The target was a DUF3795 domain-containing protein from an unclassified Desulfosporosinus, possibly a single domain of it.

Target sequence: MSTFNSDSYCGLYCGACDILMAYKHGYEEKIAPYLNVEPSQIKCHGCKSDTIFGDCNNCKIRSCAIIKNVEHCIHCDDFPCNNFHATLFSKEHSDKFPHVKIIPNNLEDIKNIGVEQWLKEQENKWKCPECQTDFSWYTPKCAKCGKDLDKTKDYNNL

Starting minibinder: SLEELLKELEEEFPEEKSEELEELLENYKKGKLTKEEFLEKLKEFASETAEFLNKNGFARSIAIRIFYFFEVVEDAVESS

Co-folded model of the target and the binder:
């Protein structure tokens, strides 16, 4: 059985993805109407896994990284490139998915401290400091204790 | 507190849905609805809100935040 893999190619931490969280914690039925998809479509173990949500399975960044055999875009000789920027940071895309604005800082961290240490830091970043419940990119408050967890201001600052 | 959570949820809400939420909250505060009746109506309202958000092209990030606010409110009511 495959396990969850929180690493990505583009610099997102898949462990904080709302799709992965819904699948991991079993709330596909509840969140599906908000995502405008069927509950059965909400399946993801991470973009480097064998079970990938349709949006990520069709991702041009993922396809390119696999073809070029790089673990992250920042490790590619051609980085930064038009495919990376056009895919992630067009106004149309980044308005819908503001969390992509985390990616440049994440890639810099991966470069400076390595992916293993970065993943450890990300796992802790996306846990409620009071009760250790994991949370996602768009979680405003901890479901268990009510603590303010809102990270969306970070997305606006880059 | 539950009242603070409900006000925060209302602030995230599309204006077009605010009146229905306000009426539901007022009925609960006045004791016109049991805890179970309020939760049932809140879940129906959440489902209707999800459809409204998608039909009117709200950003997915906004819809997801509203989903999580409903979950927090529901948990708070169940725990009260």
């Amino acid at each position: 059985m495959s396990t969850f893999n929180s690493d990505s190619y583009c610099g997102l931490y898949c462990g904080a993805c709302d799709i992965l969280m819904a699948y991991k914690h079993g709330y596909e039925e509840k969140i599906a109407p908000y995502l405008n998809v069927e509950p059965s479509q909400i399946k993801c173990h991470g973009c480097k896994s064998d079970t990938i949500f349709g949006d990520c399975n069709n991702c041009k960044i993922r396809s390119c990284a696999i073809i070029k055999n790089v673990e992250h875009c920042i490790h590619c000789d051609d980085f930064p490139c038009n495919n990376f920027h056009a895919t992630l940071f067009s106004k149309e895309h980044s308005d819908k998915f503001p969390h992509v604005k985390i990616i440049p800082n994440n890639l810099e961290d991966i470069k400076n401290i390595g992916v293993e240490q970065w993943l450890k830091e990300q796992e802790n970043k996306w846990k409620c400091p009071e009760c250790q419940t994991d949370f996602s990119w768009y979680t405003p408050k901890c479901a268990k204790c009510g603590k303010d967890l809102d990270k969306t201001k970070d997305y606006n600052n880059l | 507190s539950l009242e603070e959570l409900l006000k925060e949820l209302e602030e995230e809400f599309p204006e077009e849905k605010s009146e229905e939420l306000e009426e539901l909250l007022e009925n609960y505060k006045k004791g016109k609805l049991t805890k179970e009746e309020f939760l049932e109506k809140l879940k129906e309202f959440a489902s209707e809100t999800a459809e409204f958000l998608n039909k009117n092209g709200f950003a997915r990030s906004i819809a997801i935040r509203i989903f999580y606010f409903f979950e927090v409110v529901e948990d708070a009511v169940e725990s009260s």

However plausible they seem, the structures and binding effects described here were only computed, never measured.

The first mutant changed the binder's glutamate 71 to asparagine and was predicted to be tolerated. Glu71, in helix 4, had formed a salt bridge with the target's Lys30, which the shorter, neutral asparagine hardly reached. That charge pair appeared dispensable, and the starting design remained the baseline.

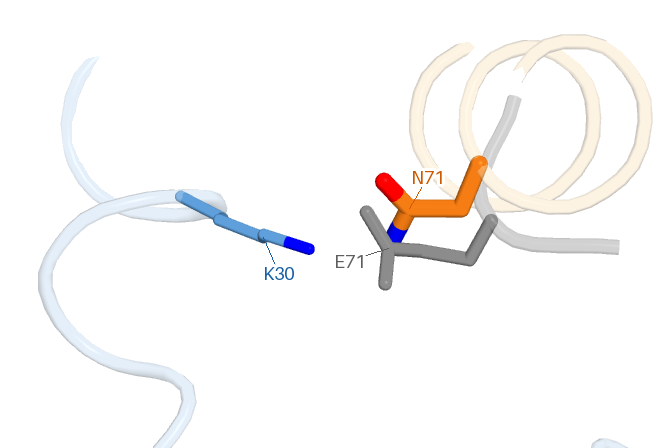
Glutamate 71 to asparagine beside the target's Lys30, with the old side chain gray, the new one orange and target residues blue. Only one of the repeated predictions is pictured each time, with dashes for its possible hydrogen bonds; the description keeps to bonds found in a majority of the models.

Changing leucine 53 to isoleucine and phenylalanine 67 to proline gave a large predicted loss, and both were dropped. Leu53, in helix 3, had rested against the target's Tyr34, but isoleucine made no lasting contact. Phe67, in helix 4, had lain against the target's Tyr27, Lys30, Ile31 and Tyr34, and proline kept only Lys30 and Tyr34. Helix 1 also lost hold of the target's Lys141. Proline can distort a helix, although neither substitution was tested alone.

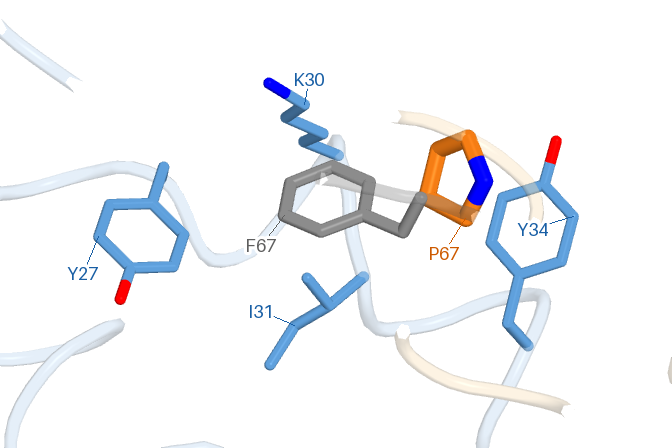
Phenylalanine 67 to proline, with the target's Tyr27, Lys30, Ile31 and Tyr34.

Arginine 65 to aspartate made little difference to the calculation and was not retained. The arginine, in helix 4, had leaned on the target's Tyr138, whereas aspartate only grazed Tyr138 and Pro140. Tolerance of a charge reversal suggested that this position contributed little.

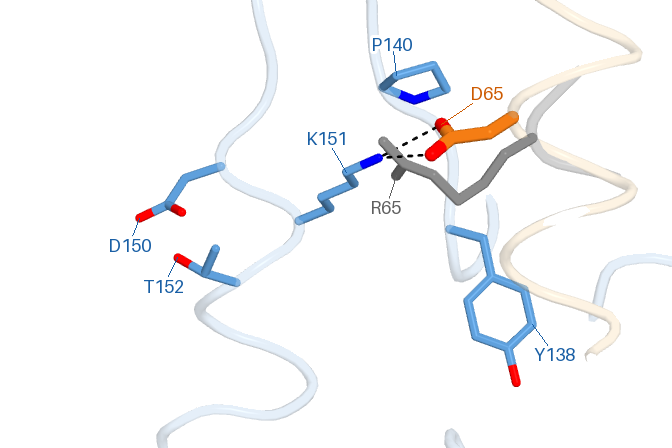
Arginine 65 to aspartate, with target residues including Tyr138, Pro140 and Asp150.

Phenylalanine 70 to aspartate was strongly disfavored by the calculation and was discarded. Phe70 had only brushed the target's Tyr34. Aspartate gained a hydrogen bond to it, but the binder's Ala46 and Asn54 lost theirs to Tyr34 and Pro33, respectively. The phenyl ring may have supported the binder's own fold, holding helix 3 in place.

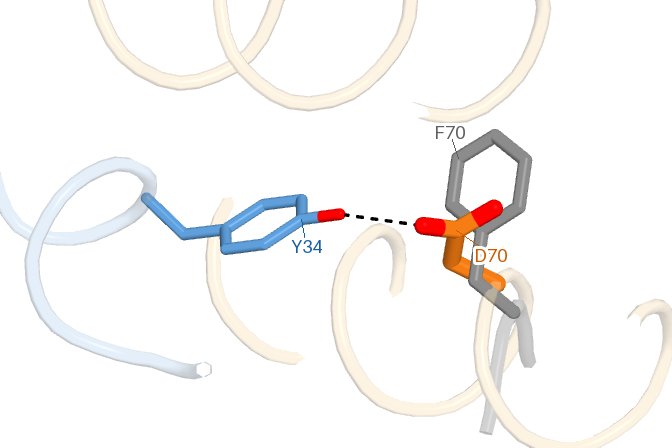
Phenylalanine 70 to aspartate beside the target's Tyr34.

With tyrosine 68 changed to glutamate, the binder was less likely to bind, by the model, so the baseline stood. Tyr68 had hydrogen-bonded to the target's Asp18, Tyr27 and Ser136 while packing against Tyr27, Tyr138, Thr139 and Pro140. Glutamate kept only Thr139 and Pro140. The site seemed to suit a broad ring tipped with a hydroxyl that could donate and accept hydrogen bonds.

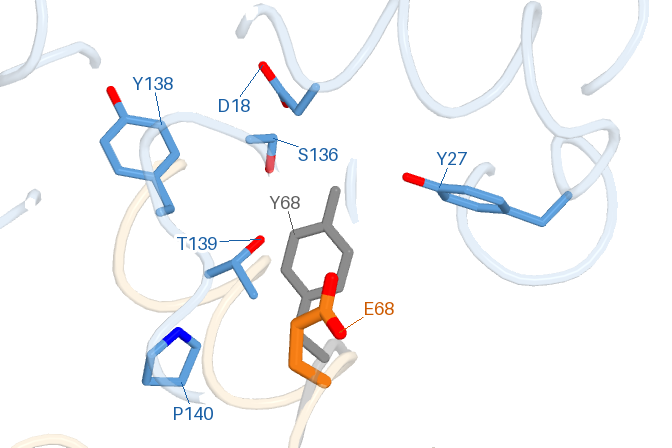
Tyrosine 68 to glutamate, with the target's Asp18, Tyr27, Ser136, Tyr138, Thr139 and Pro140.

The next mutant combined glutamate 8 to lysine with arginine 65 to glutamine. It was predicted to be neutral and was set aside. Lys8, in helix 1, lost the salt bridge that glutamate had made with the target's Lys141, and Gln65 traded packing on the target's Tyr138 for glancing contacts. Another salt bridge thus appeared optional, perhaps because water competes well for exposed charges.

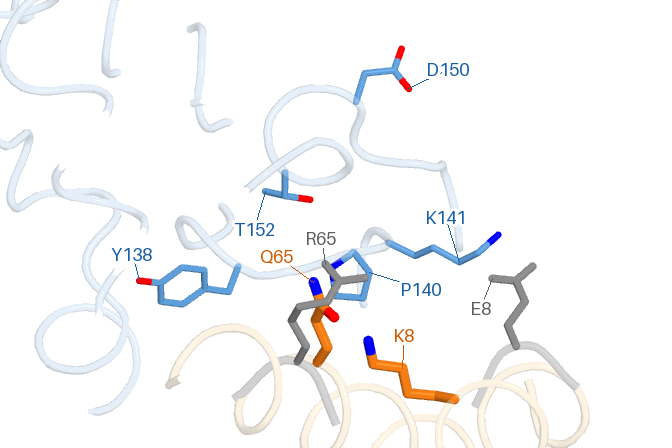
Glutamate 8 to lysine and arginine 65 to glutamine, with target residues including Tyr138, Pro140 and Lys141.

Alanine 63 to aspartate, together with tyrosine 68 to arginine, was predicted to be severely damaging and was rejected. The model could no longer place the binder reliably, so the new contacts were unknown. Ala63 had sat against the target's Tyr34, where a charge might fit poorly, and arginine removed the ring that had anchored Tyr68's network. Either could have been responsible.

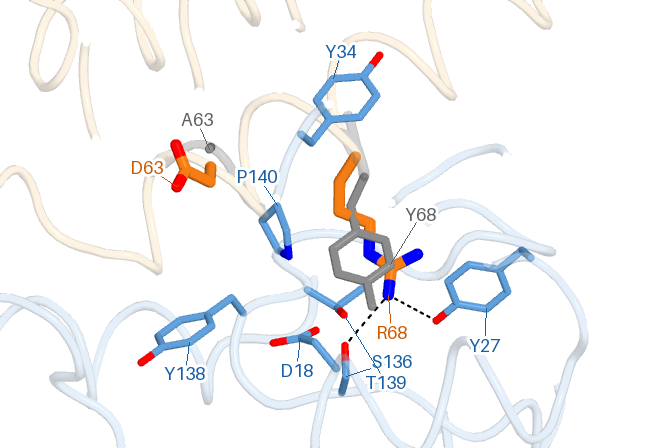
Alanine 63 to aspartate and tyrosine 68 to arginine, with target residues including Asp18, Tyr27, Tyr34 and Tyr138.

Isoleucine 64 to leucine was predicted to be advantageous, and this mutant became the baseline. Leucine preserved the contacts with the target's Asp18, Leu35 and Tyr138 and added Ile31, while the binder's Tyr68 now also packed against Asp18. Leucine branches farther from the backbone and suits helices well, so it may have filled this largely hydrophobic site more comfortably.

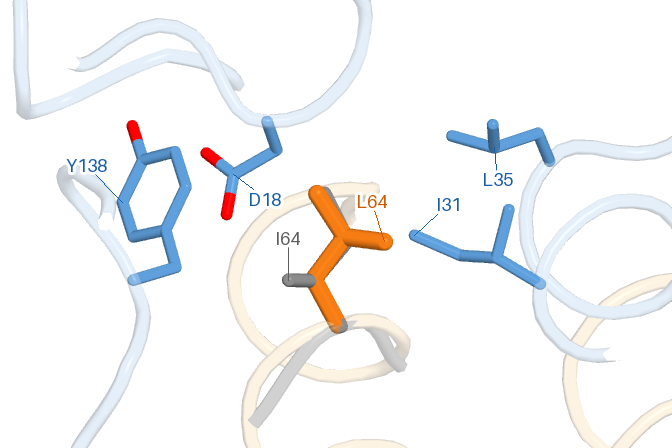
Isoleucine 64 to leucine among the target's Asp18, Ile31, Leu35 and Tyr138.

Serine 79 to asparagine left the prediction essentially unchanged and was not kept. Neither residue, near the end of helix 4, made lasting contact with the target.

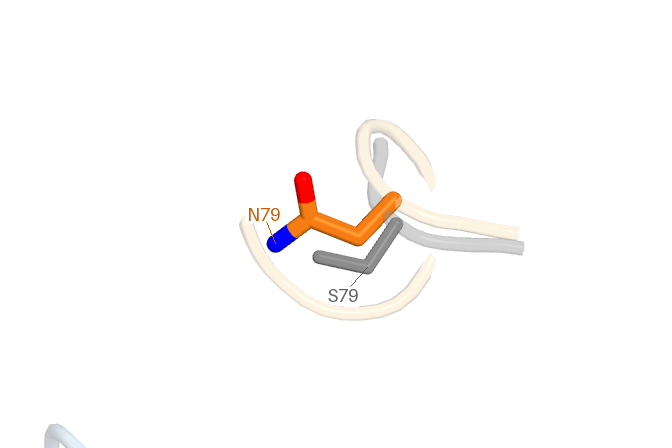
Serine 79 to asparagine, with no target residue near enough to draw.

Phenylalanine 69 to tyrosine, paired with glutamate 71 to methionine, was predicted to be tolerated but did not displace the baseline. Tyr69 lay against the target's Pro140 and Lys141 just as phenylalanine had, so the added hydroxyl seemed to offer little. Met71 exchanged the salt bridge to the target's Lys30 for packing on Tyr27, and the binder's Ala63 lost contact with Tyr34.

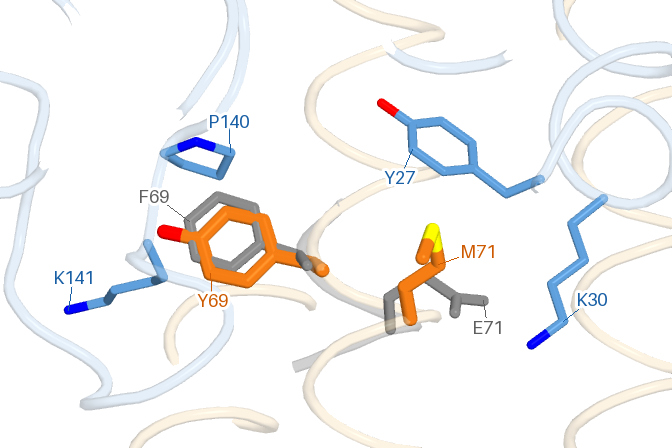
Phenylalanine 69 to tyrosine and glutamate 71 to methionine, with the target's Tyr27, Lys30, Pro140 and Lys141.

For serine 61 to tyrosine, the calculation showed no clear preference, and serine stayed. The ring kept serine's contacts with the target's Pro98 and Tyr138 and also reached Lys96. There seemed to be room for bulk here, but little reward for it.

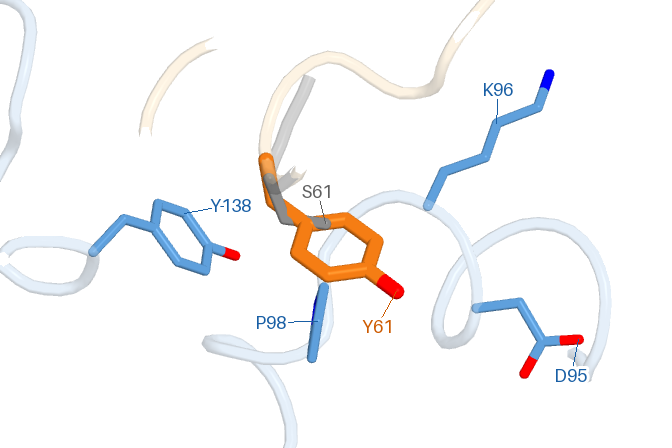
Serine 61 to tyrosine, with the target's Asp95, Lys96, Pro98 and Tyr138.

Arginine 65 to alanine with tyrosine 68 to leucine brought a large predicted loss and went no further. In the baseline, Arg65 had packed on the target's Tyr138 and paired with Asp150, whereas alanine touched only Pro140. Leu68 kept the target's Thr139 and Pro140 but lost all of tyrosine's hydrogen bonds. Earlier mutants made position 68 the likelier cause, although this pair could not establish that.

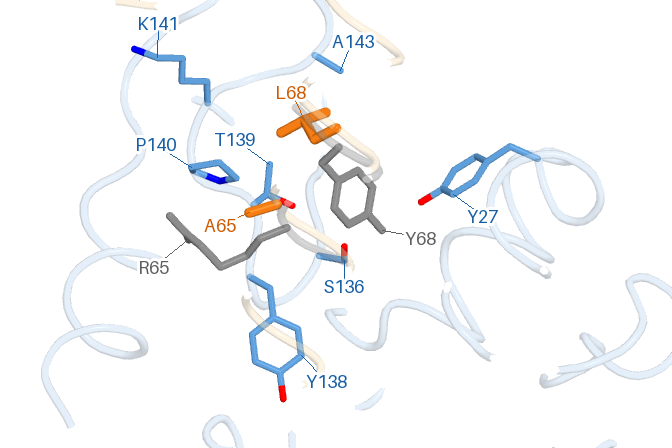
Arginine 65 to alanine and tyrosine 68 to leucine, with target residues including Tyr27, Ser136, Tyr138 and Pro140.

Leucine 64 to glutamate was disfavored by the calculation, and leucine was retained. Glutamate touched the same target residues but placed a negative charge next to Asp18. The binder's Arg60 switched its salt bridge from the target's Asp55 to Asp18, and Arg65 lost its pairing with Asp150. Repulsion and the burial of a charge probably explained the loss.

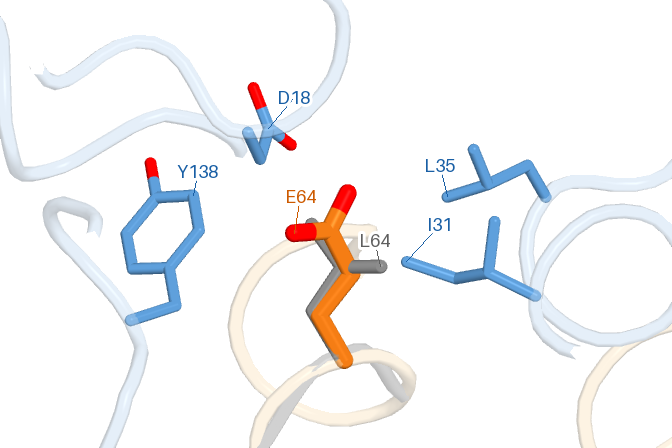
Leucine 64 to glutamate among the target's Asp18, Ile31, Leu35 and Tyr138.

Phenylalanine 67 to leucine made the binder much less likely to bind, by the model, and was discarded. Leucine lost the target's Tyr27 and only skimmed Lys30, Ile31 and Tyr34. This isolated substitution suggested that hydrophobicity was not enough, and that the site needed the reach and flat face of a ring.

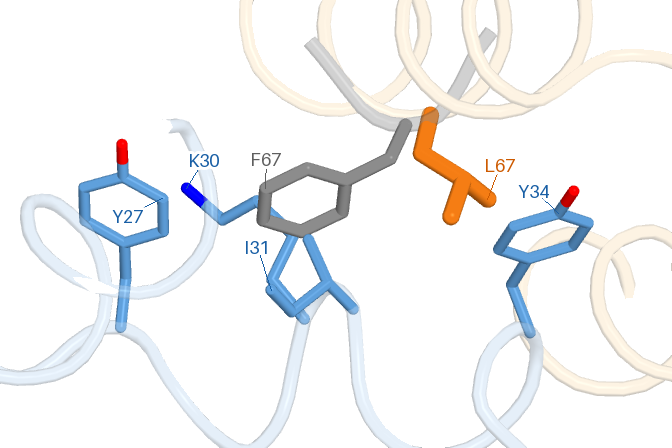
Phenylalanine 67 to leucine, with the target's Tyr27, Lys30, Ile31 and Tyr34.

Leucine 53 to methionine plus phenylalanine 67 to glutamate was predicted to be highly damaging, leaving the baseline in place. No trustworthy arrangement of the complex emerged. Both original residues had packed on the target's Tyr34. Losing the Phe67 ring could have sufficed, given the preceding result, and methionine's share remained unknown.

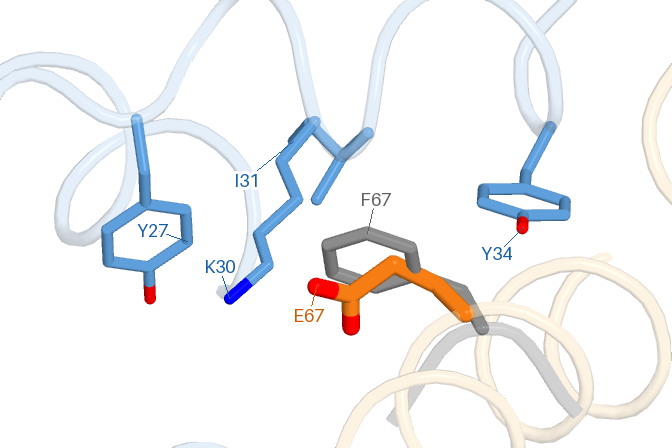
Phenylalanine 67 to glutamate, with the target's Tyr27, Lys30, Ile31 and Tyr34.

Leucine 5 to isoleucine with valine 72 to alanine produced a predicted gain, and both entered the baseline. Ile5, in helix 1, packed on the target's Lys141 as leucine had. Val72, in helix 4, had only grazed Lys141 and Cys142, whereas alanine settled against Lys141. The smaller residue may have allowed a closer fit, but the contacts changed little and neither substitution could be credited alone.

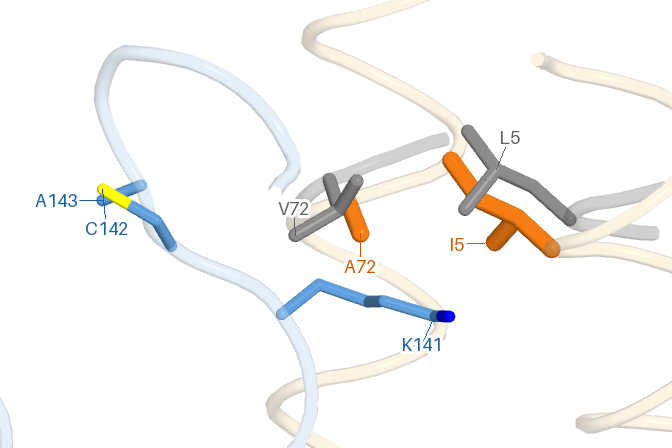
Leucine 5 to isoleucine and valine 72 to alanine, with the target's Lys141, Cys142 and Ala143.

Alanine 46 to serine with aspartate 75 to glycine was predicted to be neutral and was not adopted. Ser46, in helix 3, kept its backbone hydrogen bond to the target's Tyr34 and added another through its side chain. Position 75 stayed in faint contact with the target's Ala143. The extra bonding brought no evident benefit in this combination.

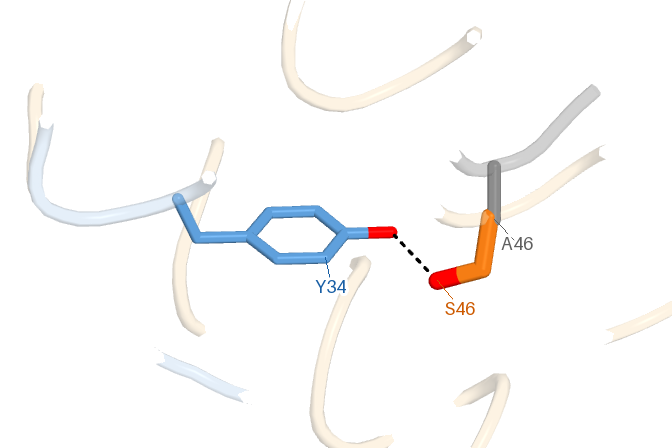
Alanine 46 to serine beside the target's Tyr34.

The best design overall carried isoleucine 64 to leucine, leucine 5 to isoleucine and valine 72 to alanine. It had a confidently modelled interface and was strongly favored over the start by the calculation.

Final minibinder: SLEEILKELEEEFPEEKSEELEELLENYKKGKLTKEEFLEKLKEFASETAEFLNKNGFARSIALRIFYFFEAVEDAVESS

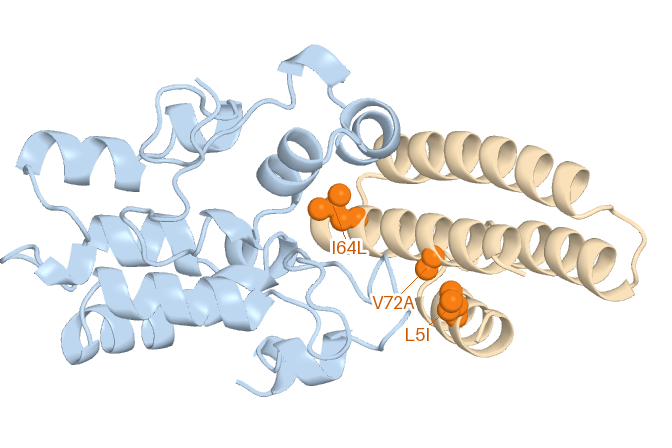
The final complex, with the target pale blue, the binder pale orange and side chains differing from the start as orange spheres.

The predictions favored an interface carried by binder positions 64, 67 and 68 on helix 4. They preferred leucine at 64 against the target's Ile31, Leu35 and Tyr138, phenylalanine at 67 between Tyr27 and Tyr34, and tyrosine at 68 bonding to Asp18, Tyr27 and Ser136. They also supported keeping the binder's Phe70, possibly for its structural role, and pairing Ile5 with Ala72 beside the target's Lys141. Binder positions 8, 61, 65 and 71 were more forgiving, and added contacts or salt bridges did not reliably help. Above all, the predictions argued against an acidic residue at 64, 68 or 70, and against giving up the ring at 67 or 68.